The starting design is a 65-residue minibinder, two helices and a tail, set against a DinB-like domain-containing protein from Chloroflexota.

Target sequence: MELRSFIEGCFEQHYNAMLRSVDGLSPSEMAWTPNDQCMSIAFLVWHYGRTLDRWLHTRVKGDAQVWESGDWAERMGRAPASPDDTGYNFNLDQLHAFQAPETGPLMEYVAEIRQESVAYFGSLSDADFENITLANPRGGAISLVVMCQQLIWEFNQHGGQIAYLRGEQRGIEDPGYSGGMLEALAEEASG

Starting binder: GRTKEELDKLIARDFAIDTKLAKAFAKGKSEEEIARLLAELNAVNKEIFALAKENGAVFGDYDWF

Predicted complex (target, then binder):
Amino acid sequence: MELRSFIEGCFEQHYNAMLRSVDGLSPSEMAWTPNDQCMSIAFLVWHYGRTLDRWLHTRVKGDAQVWESGDWAERMGRAPASPDDTGYNFNLDQLHAFQAPETGPLMEYVAEIRQESVAYFGSLSDADFENITLANPRGGAISLVVMCQQLIWEFNQHGGQIAYLRGEQRGIEDPGYSGGMLEALAEEASG
Amino acid sequence: GRTKEELDKLIARDFAIDTKLAKAFAKGKSEEEIARLLAELNAVNKEIFALAKENGAVFGDYDWF
């Protein structure tokens, strides 16, 4: 398996699993938390899009985030727009005060940044993953493959949290939880 | 409070340096210029992490590569 194909497969697997975990949820289910010290599904989906957007557009490309160029902060009622409004470093008050955006606009935003990441990674050779360099927030410079390693880990961590929050609301047998995912995947392979 | 306002300023500065570095890498800027920007970014990030901890940050992936 080539390096690009492995990386692309990891990002795609997470994105498709996240979509299944959101599918069919009401606005109240998207915003639900088990208590006031937990993230919602909406927060975690928003954080996914914001994280990918900042890493790809700010740190790799040095250009405007989709969040900025698409006026998504306004479209989701989160003005004023900040390119660093990603949920990272939130204290408990900020986490508790987070207002879930409307699901439609939210899913359109994450689909747009996801599509841009697909186009970017698809334009690369395997060597580009080793040779493209960006700043490491923890100091020094890293290669693009190191960024991908961090994002694959982080996104799957949050994907597990999203699936668990859905399972707490709809039960473990729900198609959007891990038990139902195998049946959904078998159906897709048949079709 | 004061800590939140200070953190927001550092985060904005971090973003500006990140943007500069991305362009510097793409343009093949000198090793000296890149090293200066990386050192500035590292100093800002150390302050951000210290203030985020002081401000009671509860969300984030602090165990990075």
């Amino acid at each position: 398996m080539e390096l690009r194909s492995f990386i692309e497969g990891c990002f795609e697997q997470h994105y498709n699993a996240m979509l299944r975990s959101v599918d069919g949820l009401s606005p109240s289910e998207m915003a639900w938390t088990p208590n006031d010290q937990c993230m919602s599904i909406a927060f975690l989906v928003w954080h996914y899009g914001r994280t990918l957007d900042r890493w790809l557009h700010t740190r790799v490309k040095g250009d405007a985030q989709v969040w900025e160029s698409g006026d998504w902060a306004e479209r989701m009622g989160r003005a004023p727009a900040s390119p660093d409004d990603t949920g990272y470093n939130f204290n408990l008050d900020q986490l508790h005060a987070f207002q879930a955006p409307e699901t439609g606009p939210l899913m359109e935003y994450v689909a747009e940044i996801r599509q841009e990441s697909v186009a970017y990674f698809g334009s690369l050779s395997d060597a580009d993953f080793e040779n493209i360099t960006l700043a490491n927030p923890r100091g020094g410079a890293i290669s693009l493959v190191v960024m991908c390693q961090q994002l694959i880990w982080e996104f799957n961590q949050h994907g597990g949290q999203i699936a668990y929050l859905r399972g707490e609301q709809r039960g473990i047998e729900d198609p959007g939880y891990s038990g139902g995912m195998l049946e959904a995947l078998a159906e897709e392979a048949s079709g | 409070g004061r800590t939140k306002e200070e953190l927001d300023k550092l985060i904005a500065r971090d973003f500006a340096i990140d943007t500069k570095l991305a362009k510097a890498f793409a343009k093949g800027k000198s090793e000296e210029e890149i090293a200066r920007l990386l050192a500035e970014l590292n100093a800002v990030n150390k302050e951000i992490f210290a203030l985020a901890k002081e401000n009671g940050a509860v969300f984030g992936d602090y165990d990075w590569f």

The first helix forms salt bridges from Asp14 and Asp18 to target Arg54, and from Asp18 to target Arg59. The second runs past the target loops around Pro137 and Asn89. In the tail, Val58 and Phe59 pair with the target backbone around Phe90. All structures and outcomes here are computed, and none has been tested experimentally. Each mutant is made from, and compared with, the best design so far, called the baseline.

## D63G

Binder Asp63, in the tail, only grazes target Arg138 and Gln150. The D63G complex is predicted to be about as tight as the baseline, which stays. Glycine also makes little contact, suggesting that the aspartate contributes little.

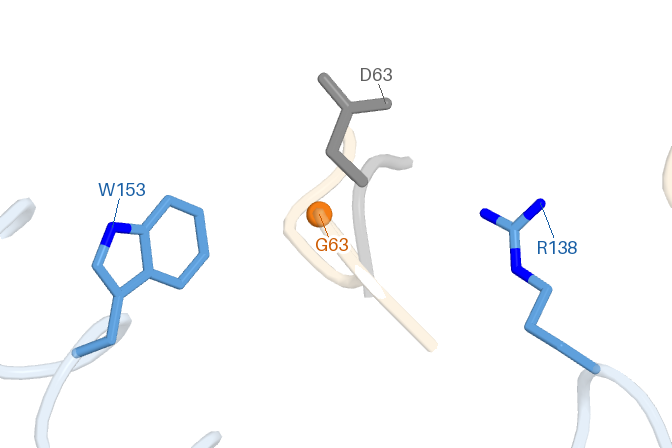
D63G near target Arg138 and Trp153, with the old side chain gray, the new residue orange and target residues blue. Dashes in these pictures mark polar contacts in a single prediction; the discussion ignores those that don't recur across predictions.

## F65A

The binder's last residue, Phe65, brushes target Gln150. The F65A form is expected to grip about as tightly, and is not kept. Alanine skims target Asn136; the ring apparently does little in this arrangement.

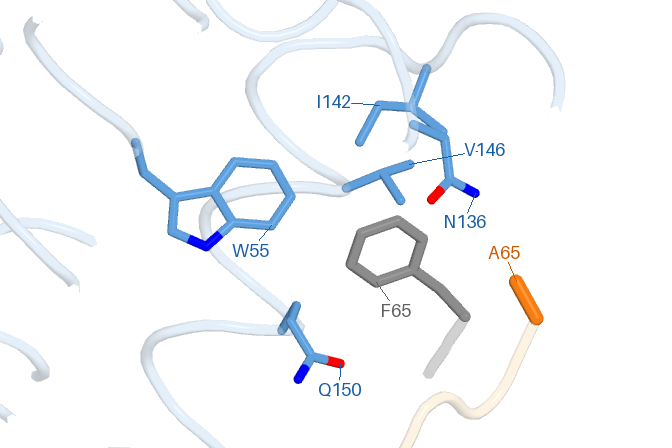
F65A with target Asn136, Val146 and Gln150.

## D61L

Binder Asp61 rests against target Glu154, another negative charge. The computed verdict on D61L is inconsequential, and the baseline stands. Leu61 hydrogen-bonds through its backbone to target Arg138, while binder Asp63 approaches Glu154, perhaps exchanging one repulsion for another.

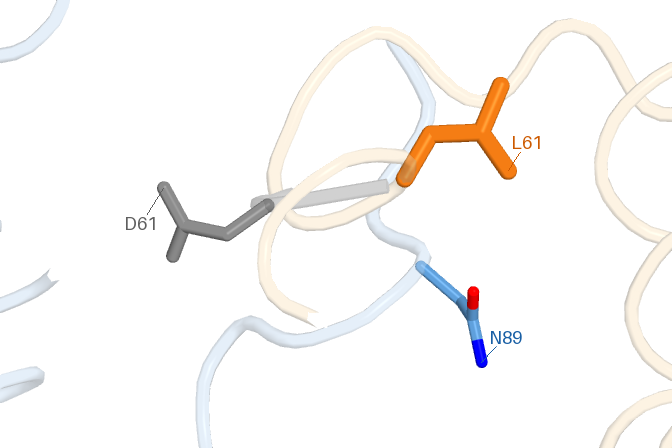
D61L near target Asn89, with the old binder laid onto the new pose.

## A52L

Binder Ala52, in the second helix, lies against target Asn89. The A52L mutant is predicted to bind far less avidly and is dropped. It cannot be placed reliably on the target, possibly because leucine needs more room than this site offers.

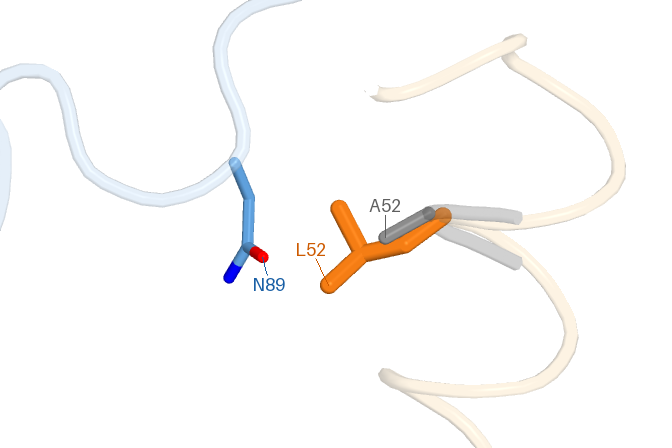
A52L beside target Asn89.

## V58W

Binder Val58 pairs with the backbone of target Phe90 and touches Asn91. For V58W, predicted binding is lower, so valine stays. Tryptophan retains both contacts and adds target Met39, Leu92 and Leu95. Contacts farther along the tail shift, which may offset the extra hydrophobic packing.

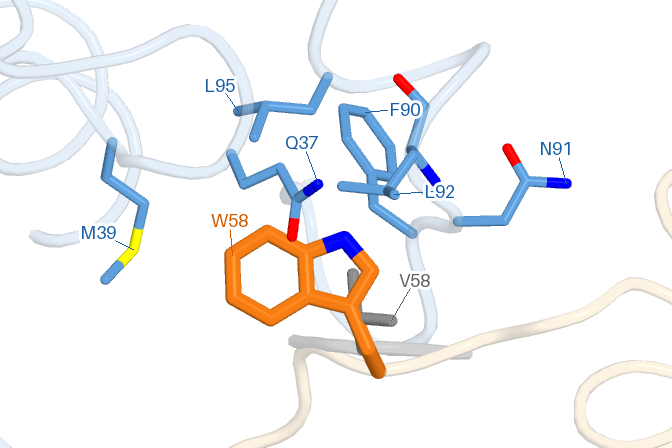
V58W among target Met39, Phe90, Asn91, Leu92 and Leu95.

## N55T

Binder Asn55, late in the second helix, hydrogen-bonds through its backbone to target Asn91. The N55T complex is modelled as less tight and is set aside. That bond survives, so the contacts do not explain the decline.

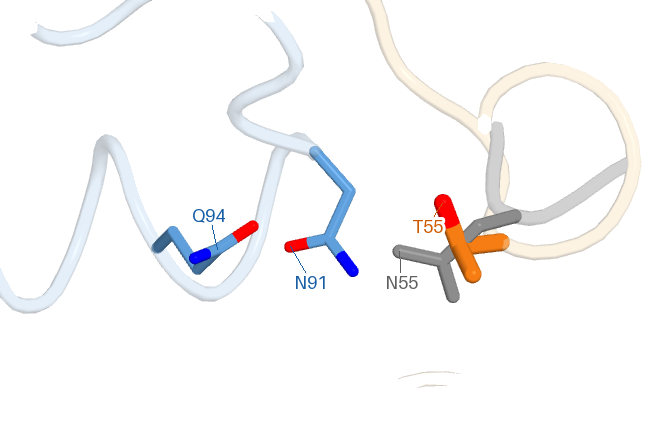
N55T near target Asn91 and Gln94.

## N45V

Binder Asn45, in the second helix, touches target Pro137 and hydrogen-bonds to its backbone. The N45V form is predicted to grip more tightly and becomes the baseline. Valine gives up the bond but meets both Pro137 and Arg138, while binder Asn42 bonds to the backbone of target Gly140. A nonpolar side chain probably suits the proline ring and the arginine's hydrocarbon stem.

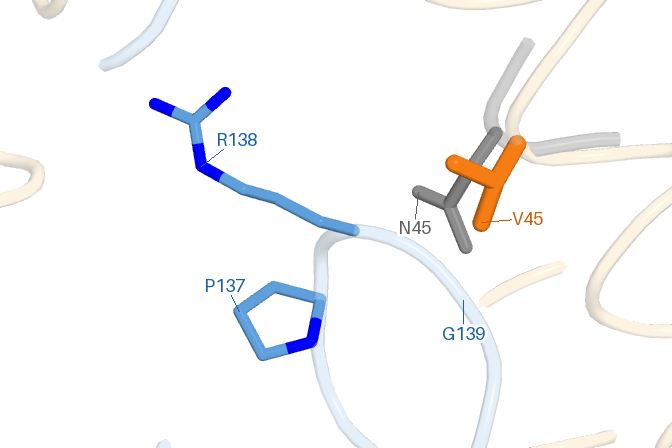
N45V against target Pro137, Arg138 and Gly139.

## G60Y+Y62N

In the binder's tail, Gly60 grazes target Tyr88, and Tyr62 now has no consistent partner. The computed verdict on G60Y+Y62N is detrimental, and neither substitution is kept. Tyr60 only brushes target Asn89, and Asn62 target Trp153 and Gln157. Losing glycine's flexibility may matter, but the two effects cannot be separated.

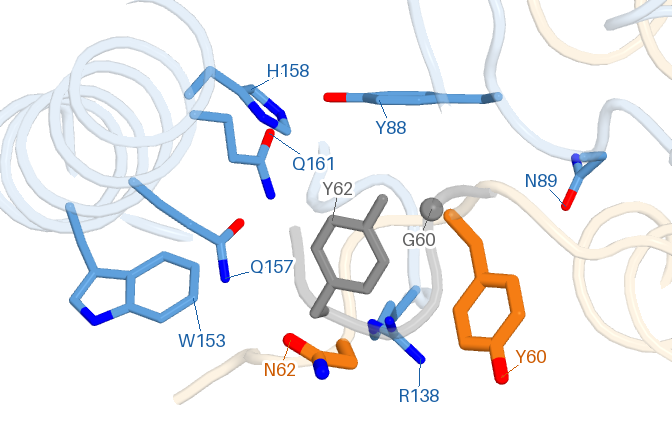
G60Y+Y62N with target Tyr88, Asn89, Trp153 and Gln157.

## D63Y

Binder Asp63 lightly touches target Gln150 and Trp153. The D63Y mutant is expected to bind more avidly and is carried forward. Tyrosine nestles among target Trp55, Tyr88, Pro137, Arg138 and Gln150, its backbone bonding to Arg138. Binder Asp61 also gains hydrogen bonds to target His47 and His158. The ring seems to fill a site that neither aspartate nor glycine can, organizing the tail around it.

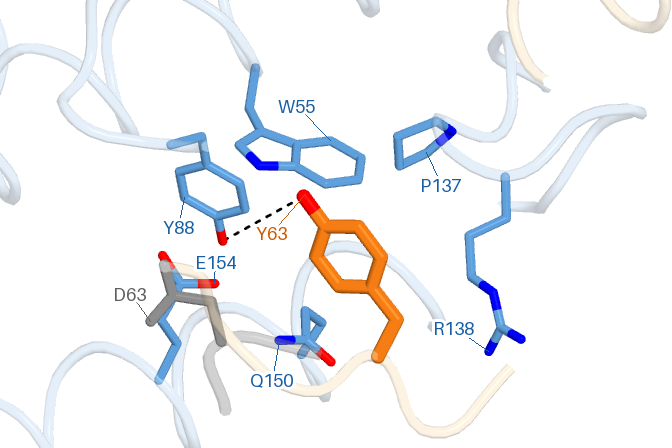
D63Y among target Trp55, Tyr88, Pro137 and Arg138, with the old binder laid onto the new pose.

## F65A alongside Tyr63

Binder Phe65 now contacts target Asn136, Pro137, Ile142, Val146 and Gln150, with a backbone bond to Arg138. For F65A, computed binding is lower, and phenylalanine stays. Alanine holds no lasting contact. A once neutral substitution now carries a cost, probably because the ring has acquired a largely hydrophobic seat.

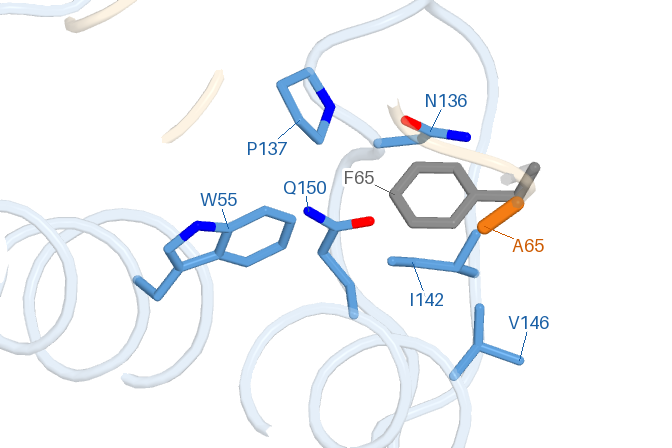
F65A with target Asn136, Pro137, Ile142 and Val146.

## F59L

Binder Phe59 sits among target Met39, Phe43, His47, Gly87 and His158. The F59L complex is predicted to be far less tight and is discarded. Leucine preserves the backbone pairing but, of those five, reaches only Met39 and Phe43. It likely leaves the pocket underfilled.

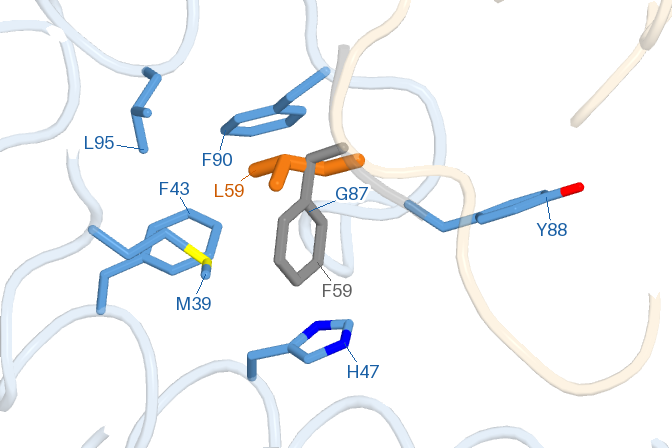
F59L among target Met39, Phe43, His47 and Gly87.

## W64T

Binder Trp64 lies on target Val146, Gln149 and Gln150. The W64T form grips about as tightly in the prediction, leaving the baseline unchanged. Threonine exchanges that packing for a backbone hydrogen bond to Gln150, so a large ring appears dispensable here.

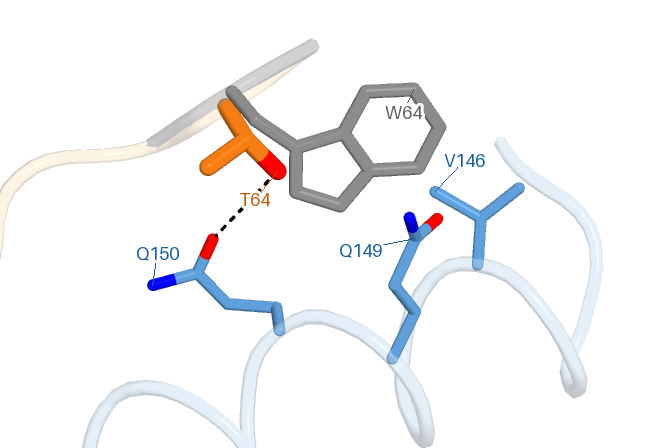
W64T beside target Val146, Gln149 and Gln150.

## F25I+F65L

Binder Phe25, in the first helix, covers target Thr133, Leu134 and Ala141, while binder Phe65 occupies its seat by target Ile142. The predicted verdict on F25I+F65L is strongly detrimental, and both rings stay. Ile25 scarcely reaches the target. Leu65 shifts to target Val146 and Gln149, with a backbone bond to Asn136, and binder Tyr63 loses target Trp55 and Pro137. Poorer packing at either site could be responsible.

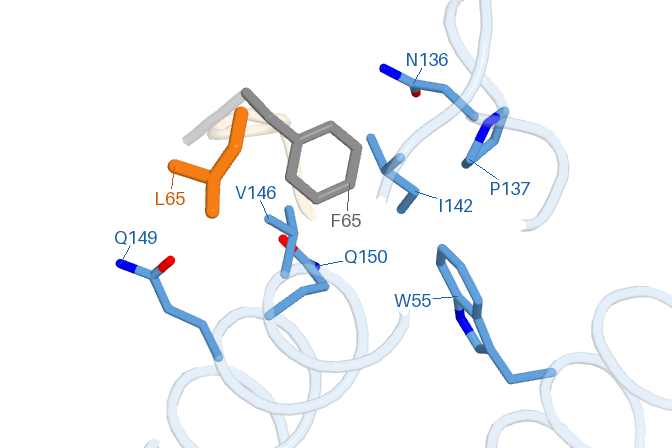
F65L, one substitution of the pair, with target Asn136, Ile142, Val146 and Gln149.

## A52P

Binder Ala52 still rests on target Asn89. The A52P mutant is expected to bind far less avidly and is rejected. Proline hardly meets Asn89 and may distort the helix. Taken with leucine, it suggests a need for a small, helix-friendly residue.

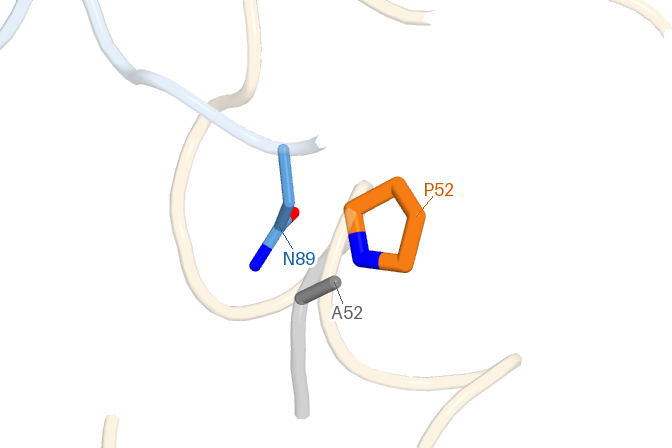
A52P beside target Asn89.

## F15T+L41H

Binder Phe15, in the first helix, contacts target Thr58, Pro83 and Asp84; binder Leu41, in the second, touches target Gly139. For F15T+L41H, predicted binding is higher, and both enter the baseline. Thr15 hydrogen-bonds to Asp84. His41 keeps Gly139, adds target Ala135 and bonds to the backbone of target Asn136. These gains may outweigh the lost salt bridge from binder Asp14 to target Arg54, though neither substitution can be credited alone.

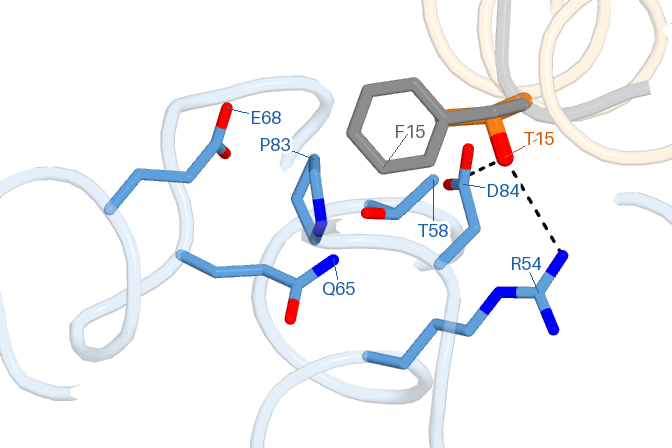
F15T, one substitution of the pair, near target Arg54, Thr58, Pro83 and Asp84.

## F59L alongside Thr15 and His41

Binder Phe59 occupies the same pocket, now also touching target Leu95. The F59L complex is modelled as less tight, so phenylalanine remains. Leucine touches only target Met39, Phe43 and Phe90 and loses its backbone pairing, while binder Asp61 loses both histidine bonds. Again the ring seems to steady its neighbours.

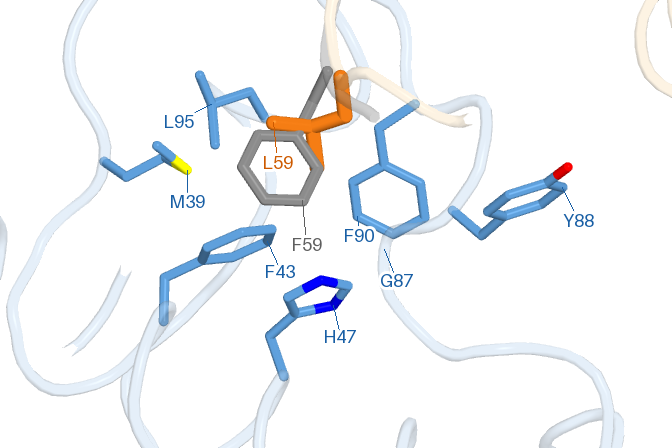
F59L among target Met39, Phe43, His47, Phe90 and Leu95.

## D61M

Binder Asp61 hydrogen-bonds to target His47 and His158, close to Glu154. The D61M form is predicted to grip less tightly and is not kept. Methionine merely grazes target Tyr88. The histidine bonds probably outweigh the charge repulsion; they were absent from the starting design, which may explain why leucine was tolerated there.

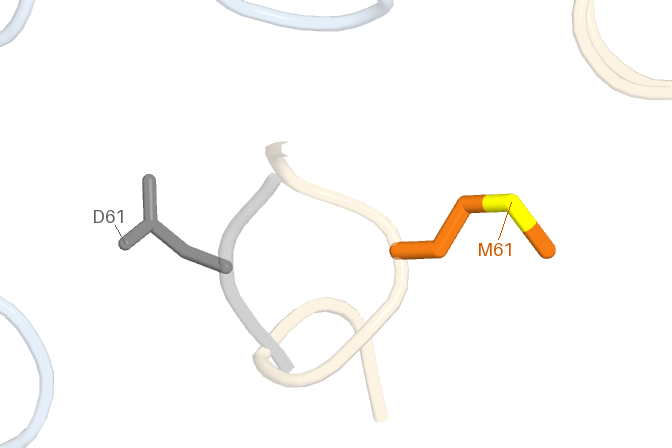
D61M with the old binder laid onto the new pose and no target residue close enough to draw.

## What the predictions favor

The best design carries F15T+L41H+N45V+D63Y. It is predicted to bind far better than the start, with a confidently modelled interface.

Final binder: GRTKEELDKLIARDTAIDTKLAKAFAKGKSEEEIARLLAEHNAVVKEIFALAKENGAVFGDYYWF

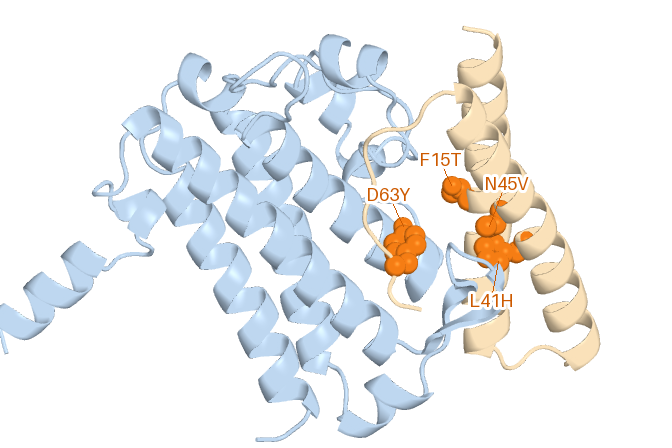
The final complex, with the target pale blue, the binder pale orange and side chains that differ from the start as orange spheres.

The predictions favor a binder tail that pairs with the backbone of target Asn89 and Phe90 and seats three aromatic rings: Phe59 by target Phe43 and His47, Tyr63 by target Trp55 and Tyr88, and Phe65 by target Ile142. Once Tyr63 is present, they also favor aspartate at binder position 61, facing the target histidines, whereas position 64 accepts threonine as readily as tryptophan.

On the binder's helices, they favor compact, nonpolar valine at 45, alanine at 52, and the hydrogen-bonding Thr15 and His41 taken together. Substitutions to avoid are those that shrink the seated rings, leucine or proline at 52, threonine at 55, tryptophan at 58, and the pairs G60Y+Y62N and F25I+F65L.